# Substitutions in a nanobody designed against a Providencia fimbrial protein

Our target is a fimbrial protein from Providencia.

Target sequence: MRNLSLSIGCASNQNISYYLIGITDTSNSIFANTLSGTNAAKGVGIQLLRNGNVISANQNVQLGRVGTSSVSLGLSARYARTQGQAMAGKMRTVIGLGCFYL

Starting nanobody, numbered sequentially along the chain: EVQLVESGGGLVQPGGSLRLSCAASGGTFSYLLTGWFRQAPGKEREFVAAIFVSSGYTAYADSVKGRFTISADNSKNTAYLQMNSLKPEDTAVYYCAKRRYGGSQDWGQGTLVTVSS

Structure prediction before any mutation:
């Protein structure tokens, strides 16, 4: 499990939510490894978690009121099995972040 | 469910080129991104390339970077994978996947690319 140091702030208090955007593998919660070839990890992808709970692609995560003091997105990352034989190697995923307020 | 249809696969000599297309049918959706994967016989499916549609940001697997180019035509809801300098190692079934705005990820059924003398 690896914590991600991502935070958000606003010029005025806003009720902020975010969601994760990316290509997933075998599950909507497992983001695909964007590396391939002999040195790339196989049979695994990356999951993101908040407060011990797995976050799926396009799942809305409510942060509540966010002002000029930054608020952590609370994300951590772990490997997760996809399909086939797991093989150690390099990992990379590309995840976009969508944010909105009410 | 929306059906993604890959096309453009075939047999090509090493060093040759192919252009794959991934078109969505069965509905009108806004897509956030398109990805290509491939699976060779006896191997695990692996990532090839992705494009985030609105920003134009692209990502490539190291093994194809510099040889493959992903692009999108939003007016046709179609993504393309231009494959140049093809090698026998590129032989695989190529699958596309598209992530809908606010929705699930759709998958195609695949198109075969064979690179052989």
């Amino acid at each position: 499990m690896r914590n991600l140091s991502l935070s958000i702030g606003c010029a005025s208090n806003q009720n902020i939510s975010y969601y994760l955007i990316g290509i997933t593998d075998t599950s909507n919660s497992i983001f695909a490894n964007t590396l391939s070839g002999t040195n790339a990890a196989k049979g695994v992808g990356i999951q993101l978690l908040r407060n011990g709970n797995v976050i799926s692609a396009n799942q809305n995560v409510q942060l509540g009121r966010v002002g000029t003091s930054s608020v952590s997105l609370g994300l951590s990352a772990r490997y997760a099995r996809t399909q086939g034989q797991a093989m150690a190697g390099k990992m990379r995923t590309v995840i976009g972040l969508g944010c909105f307020y009410l | 469910e929306v059906q993604l249809v890959e096309s453009g696969g075939g047999l090509v000599q090493p060093g040759g080129s192919l252009r794959l297309s991934c078109a969505a049918s069965g509905g009108t959706f806004s897509y956030l991104l398109t990805g290509w994967f491939r699976q060779a016989p006896g191997k695990e499916r692996e990532f090839v390339a992705a494009i985030f549609v609105s920003s134009g940001y692209t990502a490539y697997a190291d093994s194809v970077k510099g040889r493959f180019t992903i692009s999108a035509d939003n007016s046709k809801n179609t993504a393309y994978l231009q494959m140049n300098s093809l090698k026998p190692e590129d032989t695989a079934v190529y699958y596309c996947a598209k992530r809908r705005y606010g929705g699930s990820q759709d998958w195609g059924q695949g198109t075969l690319v064979t690179v052989s003398s």

Every structure and binding outcome here comes from computation, and none has been measured.

## F52->I, Y57->F and R99->M

We begin with a triple mutant. The binder's F52 and Y57, in CDR2, rest against target V94, while its R99, in CDR3, hydrogen-bonds to the target's T24, N28 and G22 backbone. Predicted binding drops, and we keep the parent sequence, meaning our best design so far. The mutant has no reliable placement on the target. Methionine cannot replace arginine's hydrogen bonds, but we cannot separate that from the other substitutions.

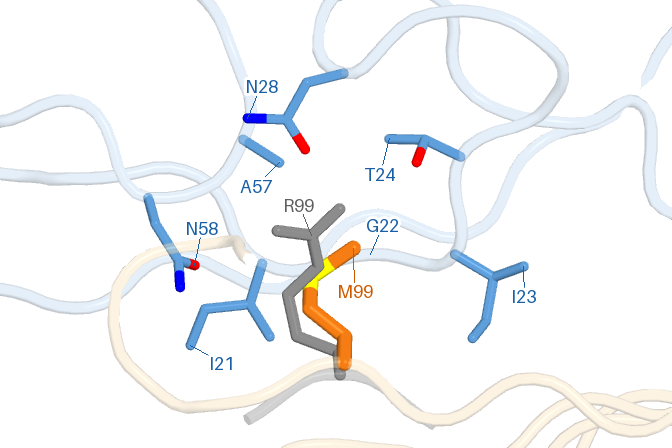
R99->M is overlaid on the earlier pose near target G22, T24 and N28, with the old side chain gray, the new one orange and target residues blue. These views use one predicted model apiece and draw its polar contacts as dashes; the text counts only contacts that most of the models share.

## G35->L

The binder's G35, in CDR1, just grazes target I23. The G35->L mutant is expected to bind more weakly than the parent sequence, so glycine stays. No dependable complex emerges, perhaps because there is too little room here for leucine.

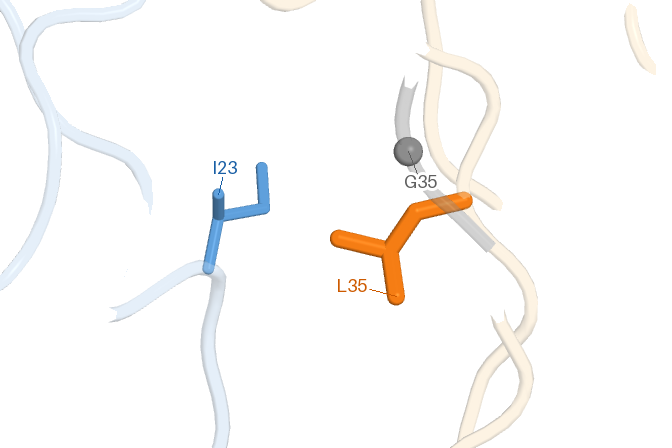
G35->L is shown beside target I23.

## R99->N

Now we change only binder R99, with its hydrogen bonds to target G22, T24 and N28. The prediction classes R99->N as affinity-reducing, and we set it aside. Its position on the target is uncertain. Asparagine can donate hydrogen bonds, but it probably lacks the reach to serve the same partners.

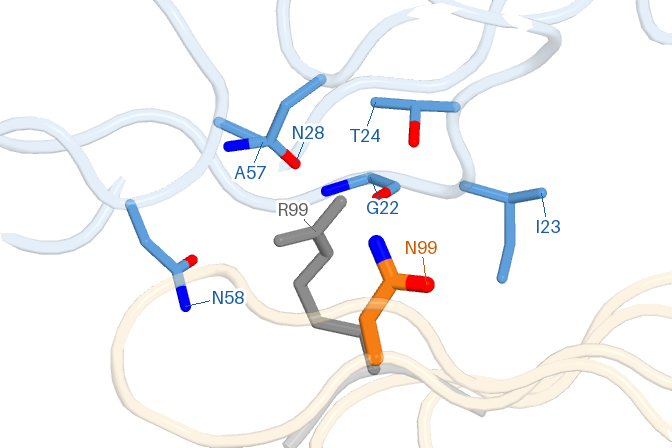
R99->N is overlaid on the earlier pose near target G22, T24 and N28.

## L33->R

The binder's L33, in CDR1, lies against target I21, G22 and I23. Bearing L33->R, the binder is predicted to hold the target less strongly, so we keep leucine. The model cannot settle on a bound arrangement. A long, charged side chain is plausibly a poor match for this nonpolar patch.

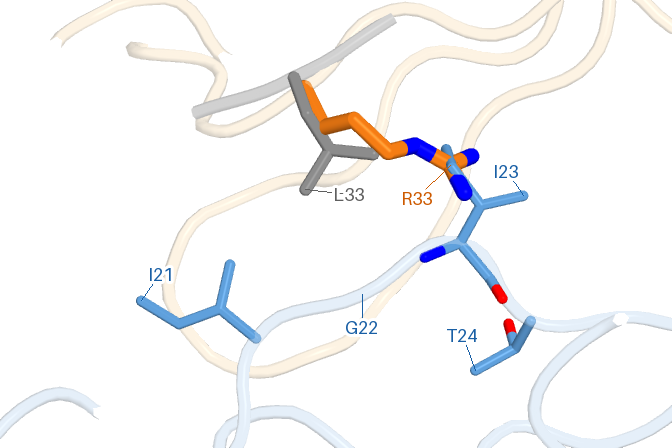
L33->R is overlaid on the earlier pose beside target I21, G22, I23 and T24.

## R99->Y

What about tyrosine where binder R99 bonds to the target's G22, T24 and N28? Modelled binding falls, and the parent sequence stands. We get no trustworthy pose to inspect. A rigid ring with a single hydroxyl probably cannot imitate arginine's flexible chain and fan of hydrogen-bond donors.

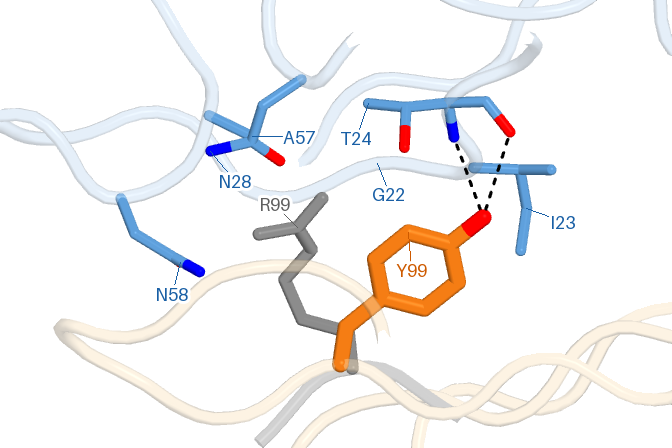
R99->Y is shown with target G22, T24, N28 and their neighbors.

## R99->T

Next, threonine replaces binder R99 and its links to target G22, T24 and N28. We expect weaker binding from this mutant than from the parent sequence, and arginine remains. Again the placement is unresolved. Threonine is short and branched, suggesting that polarity without length is insufficient here.

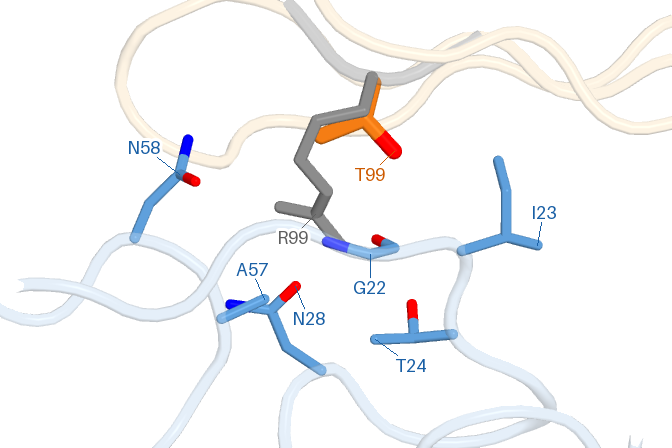
R99->T is overlaid on the earlier pose near target G22, T24 and N28.

## Y57->I

Let's turn to binder Y57, which leans on target V94. The computed verdict on Y57->I is reduced affinity, so it is not carried forward. No convincing complex forms in the model. Isoleucine is hydrophobic too, so the tyrosine may be contributing its broad, flat shape or its hydroxyl.

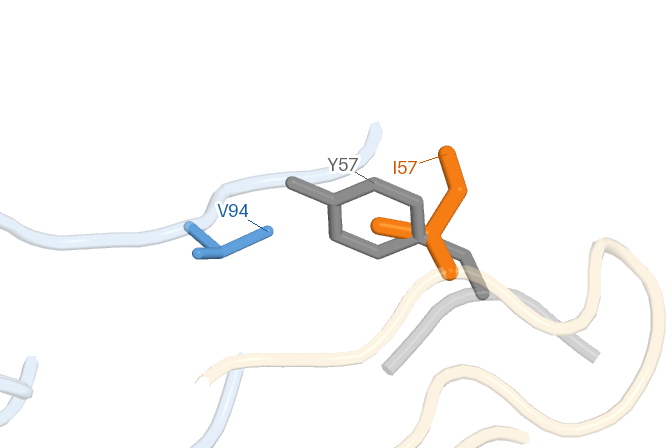
Y57->I is shown next to target V94.

## T34->A

The binder's T34, in CDR1, only brushes target I23. With T34->A, the binder is predicted to bind more strongly, and this mutant becomes the parent sequence. Alanine touches I23 just as lightly, and a hydrogen bond from the binder's R100 backbone to target N58 disappears. The contacts do not explain the gain.

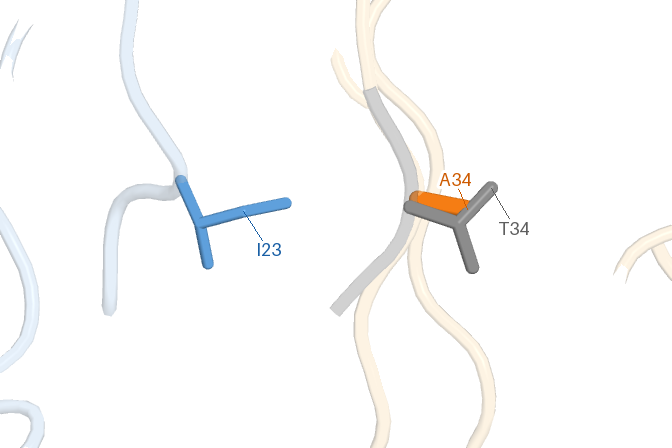
T34->A is shown near target I23.

## Y57->G

Here we remove the side chain of binder Y57, which covers target V94. Predicted binding declines, and we retain tyrosine. The mutant cannot be placed with confidence. Glycine offers V94 no side-chain surface and may loosen CDR2, which fits the idea that the ring matters.

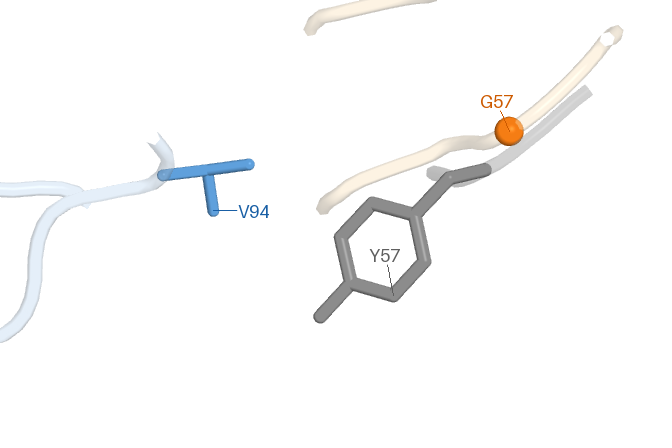
Y57->G is shown next to target V94.

## A50->L, A59->P and R100->I

These binder residues all make faint contacts: in CDR2, A50 with target I23 and A59 with target R92 and V94; in CDR3, R100 with target N58. The triple mutant is expected to bind more strongly than the parent sequence, and we carry all three substitutions forward.

The binder's P59 now sits snugly against target V94, while its L50 skims target I23 and T34, and its I100 still only grazes target N58. Elsewhere, binder F52 gains contact with target G96, binder W107 meets target I23, and binder E46 hydrogen-bonds to the target's G37 backbone. Binder R45 loses its salt bridge to target D25, and binder S63 its hydrogen bond to target S36. Better nonpolar packing may outweigh those losses, though no single substitution can take the credit.

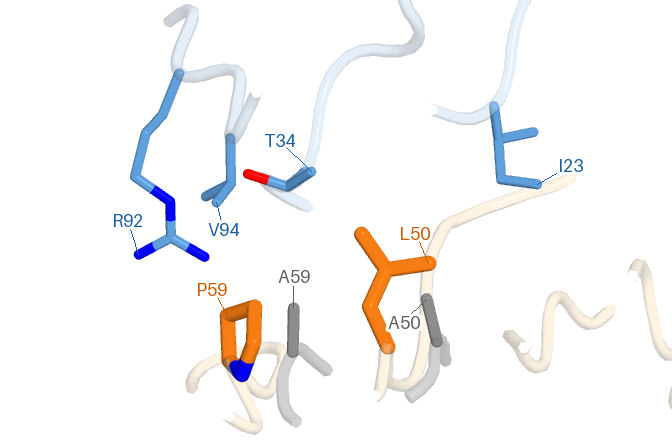
A59->P and A50->L are shown with target I23, T34, R92 and V94.

## F52->V

The binder's F52 now spans target I21, V94, I95 and G96. F52->V is predicted to be strongly affinity-reducing, so phenylalanine stays. Valine hardly reaches even V94. Binder L50 closes against target I23 and V94, and the salt bridge to target D25 returns, but binder P59, W107 and E46 lose contacts. The large ring probably bridges a surface that valine is too small to cover.

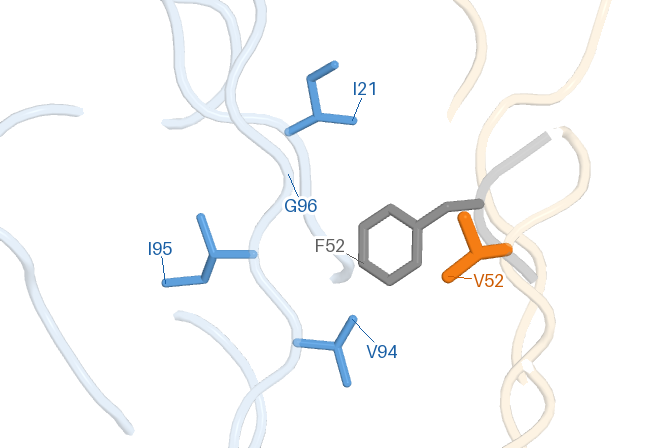
F52->V is shown with target I21, V94, I95 and G96.

## F29->S

The binder's F29, in CDR1, has no lasting contact with the target. Bearing F29->S, the binder grips more tightly in the prediction, and we have a new parent sequence. Serine makes no steady contact either, so the interface offers no explanation. An indirect effect on the shape of CDR1 is possible.

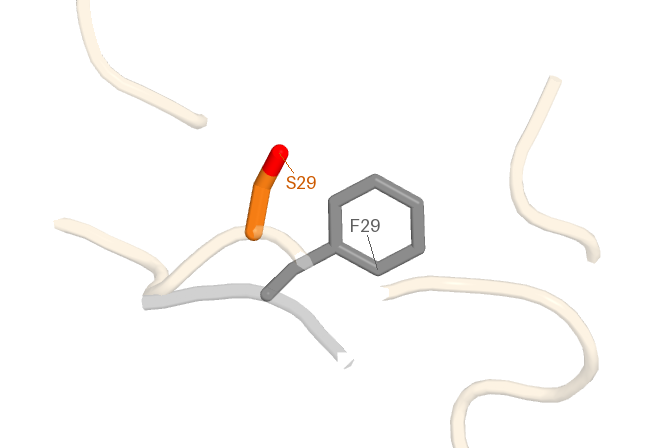
F29->S is shown with no target residue close enough to be drawn.

## L33->V

We return to binder L33, against target I21, G22 and I23. Predicted binding rises with valine, and we adopt it. V33 keeps the same partners, while binder L50 and A97 now press against target I23. Recalling the arginine mutant, we can infer that this spot suits a compact nonpolar side chain, which may let its neighbors draw closer.

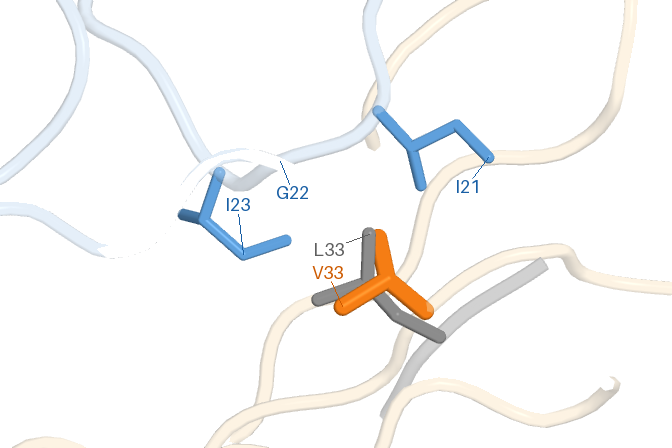
L33->V is shown against target I21, G22 and I23.

## L32->V

Next door, binder L32 contacts Y19 and I21 on a target strand. The L32->V mutant is expected to bind about as well as the parent sequence, which we keep. Valine holds on to I21 but loses Y19, suggesting that this contact with Y19 adds little.

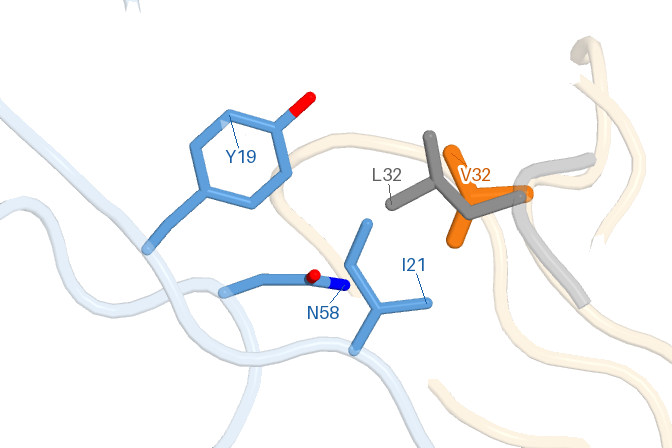
L32->V is shown with target Y19, I21 and N58.

## L50->V, F52->L and Y57->L

In the binder's CDR2, L50 meets target I23, F52 covers target I21 and V94 through G96, and Y57 rests on target V94. The prediction classes this mutant as sharply affinity-reducing, and we discard it.

V50 still meets I23, but L52 retains only V94, and L57 scarcely reaches it. Binder E44, E46 and A97 also lose contacts, although the salt bridge to target D25 reappears. Losing both rings is a likely cause, in line with the single substitutions at those positions, but the shares are unknown.

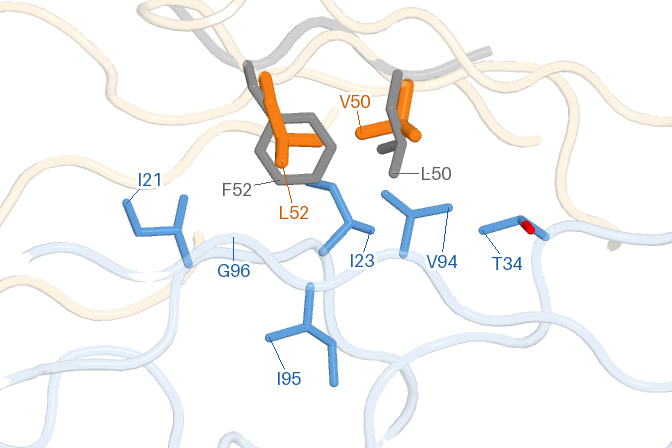
F52->L and L50->V are shown with target I21, I23, T34, V94, I95 and G96.

## L50->H

Now we alter only binder L50, which lies against target I23. With histidine there, the binder is predicted to bind far less strongly, so leucine stays. H50 still contacts I23, while binder F52 loses target I95. A polar ring may sit badly in this hydrophobic cluster and disturb its neighbor. Notice that keeping a contact need not preserve predicted affinity.

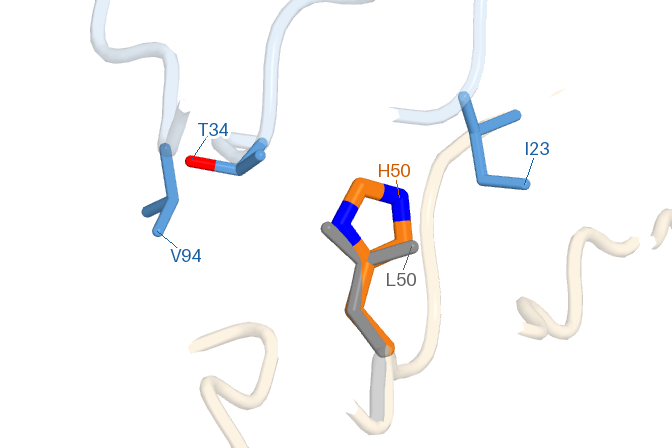
L50->H is shown with target I23, T34 and V94.

## R99->P

In the current parent sequence, binder R99 hydrogen-bonds to target G22, T24 and N28 and lies along target A57 and N58. Modelled binding drops steeply with proline, and we keep arginine. P99 merely skims target G22 and I23, and binder Q105 loses its contact with target I23 and its bond to the target's T24 backbone. Proline donates no hydrogen bonds and may also distort CDR3.

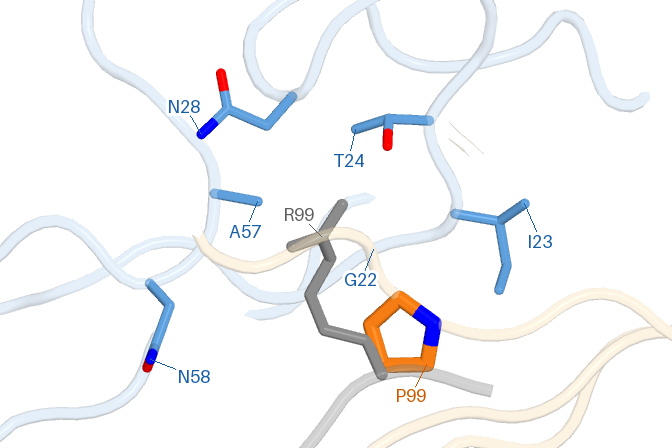
R99->P is shown with target G22, I23, T24, N28, A57 and N58.

## G103->S

The binder's G103, in CDR3, lightly touches target N58. We expect binding on par with the parent sequence, which remains unchanged. S103 forms a hydrogen bond to N58 through its own backbone. Such a bond may largely replace one to water, leaving little net gain.

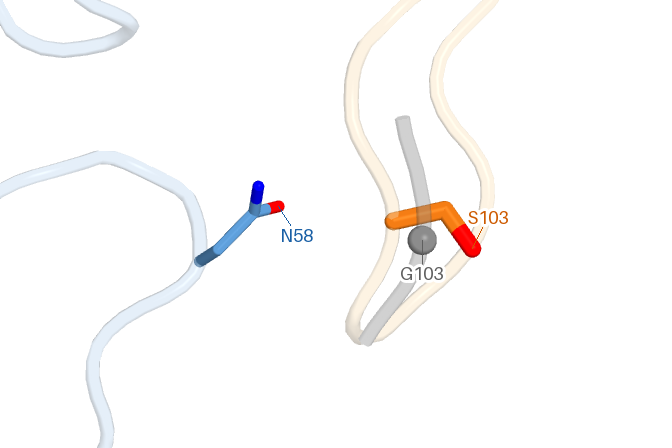
G103->S is shown beside target N58.

## L32->I, A97->Y and Q105->K

Binder L32 contacts target Y19 and I21. In CDR3, binder A97 and Q105 both touch target I23, and Q105 also lies against target T24 and bonds to its backbone. The computed verdict is a large loss of affinity, and the parent sequence stands. No credible pose emerges. Tyrosine could crowd I23 and lysine could upset the bond to T24, but neither substitution is tested alone.

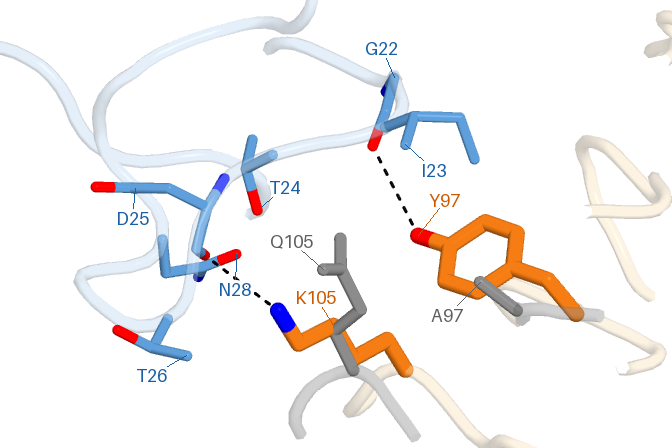
Q105->K and A97->Y are shown with the target's G22 through T26 and N28.

## The resulting design

The best design overall is the mutant obtained with L33->V, which also carries F29->S, T34->A, A50->L, A59->P and R100->I. It is predicted to bind far better than the starting nanobody, with a confidently modelled interface.

Final sequence: EVQLVESGGGLVQPGGSLRLSCAASGGTSSYLVAGWFRQAPGKEREFVALIFVSSGYTPYADSVKGRFTISADNSKNTAYLQMNSLKPEDTAVYYCAKRIYGGSQDWGQGTLVTVSS

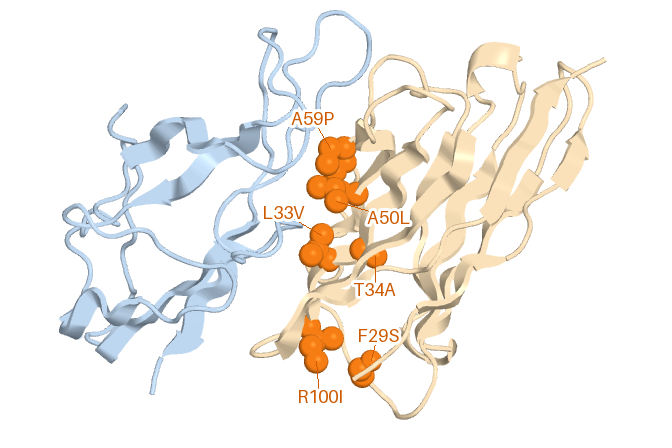
The whole final complex has the target in pale blue, the binder in pale orange and the side chains that differ from the start as orange spheres.

## What this target wants from a binder

The predictions favor close nonpolar packing around the target's I21 and I23. The binder supplies it through V33, L50 and A97, with F37 and W107 from its framework. Position 33 does best with a compact hydrophobic residue, position 50 prefers leucine to histidine, and position 32 accepts leucine or valine.

Around target V94, the predictions favor the binder's aromatic F52 and Y57, with P59 alongside. For target G22, T24 and N28, they favor arginine at binder position 99, whose reach and hydrogen bonds no tested replacement appears to match. Binder Q105 supports that same loop, while binder E46 and F47 hold the target's T34 to G37 stretch, though none of these three is probed alone.

The predictions argue against trading the aromatic rings for smaller aliphatic side chains, replacing R99, or putting arginine at binder position 33 or leucine at 35. They also favor binder S29 and A34, for reasons that the contacts leave open.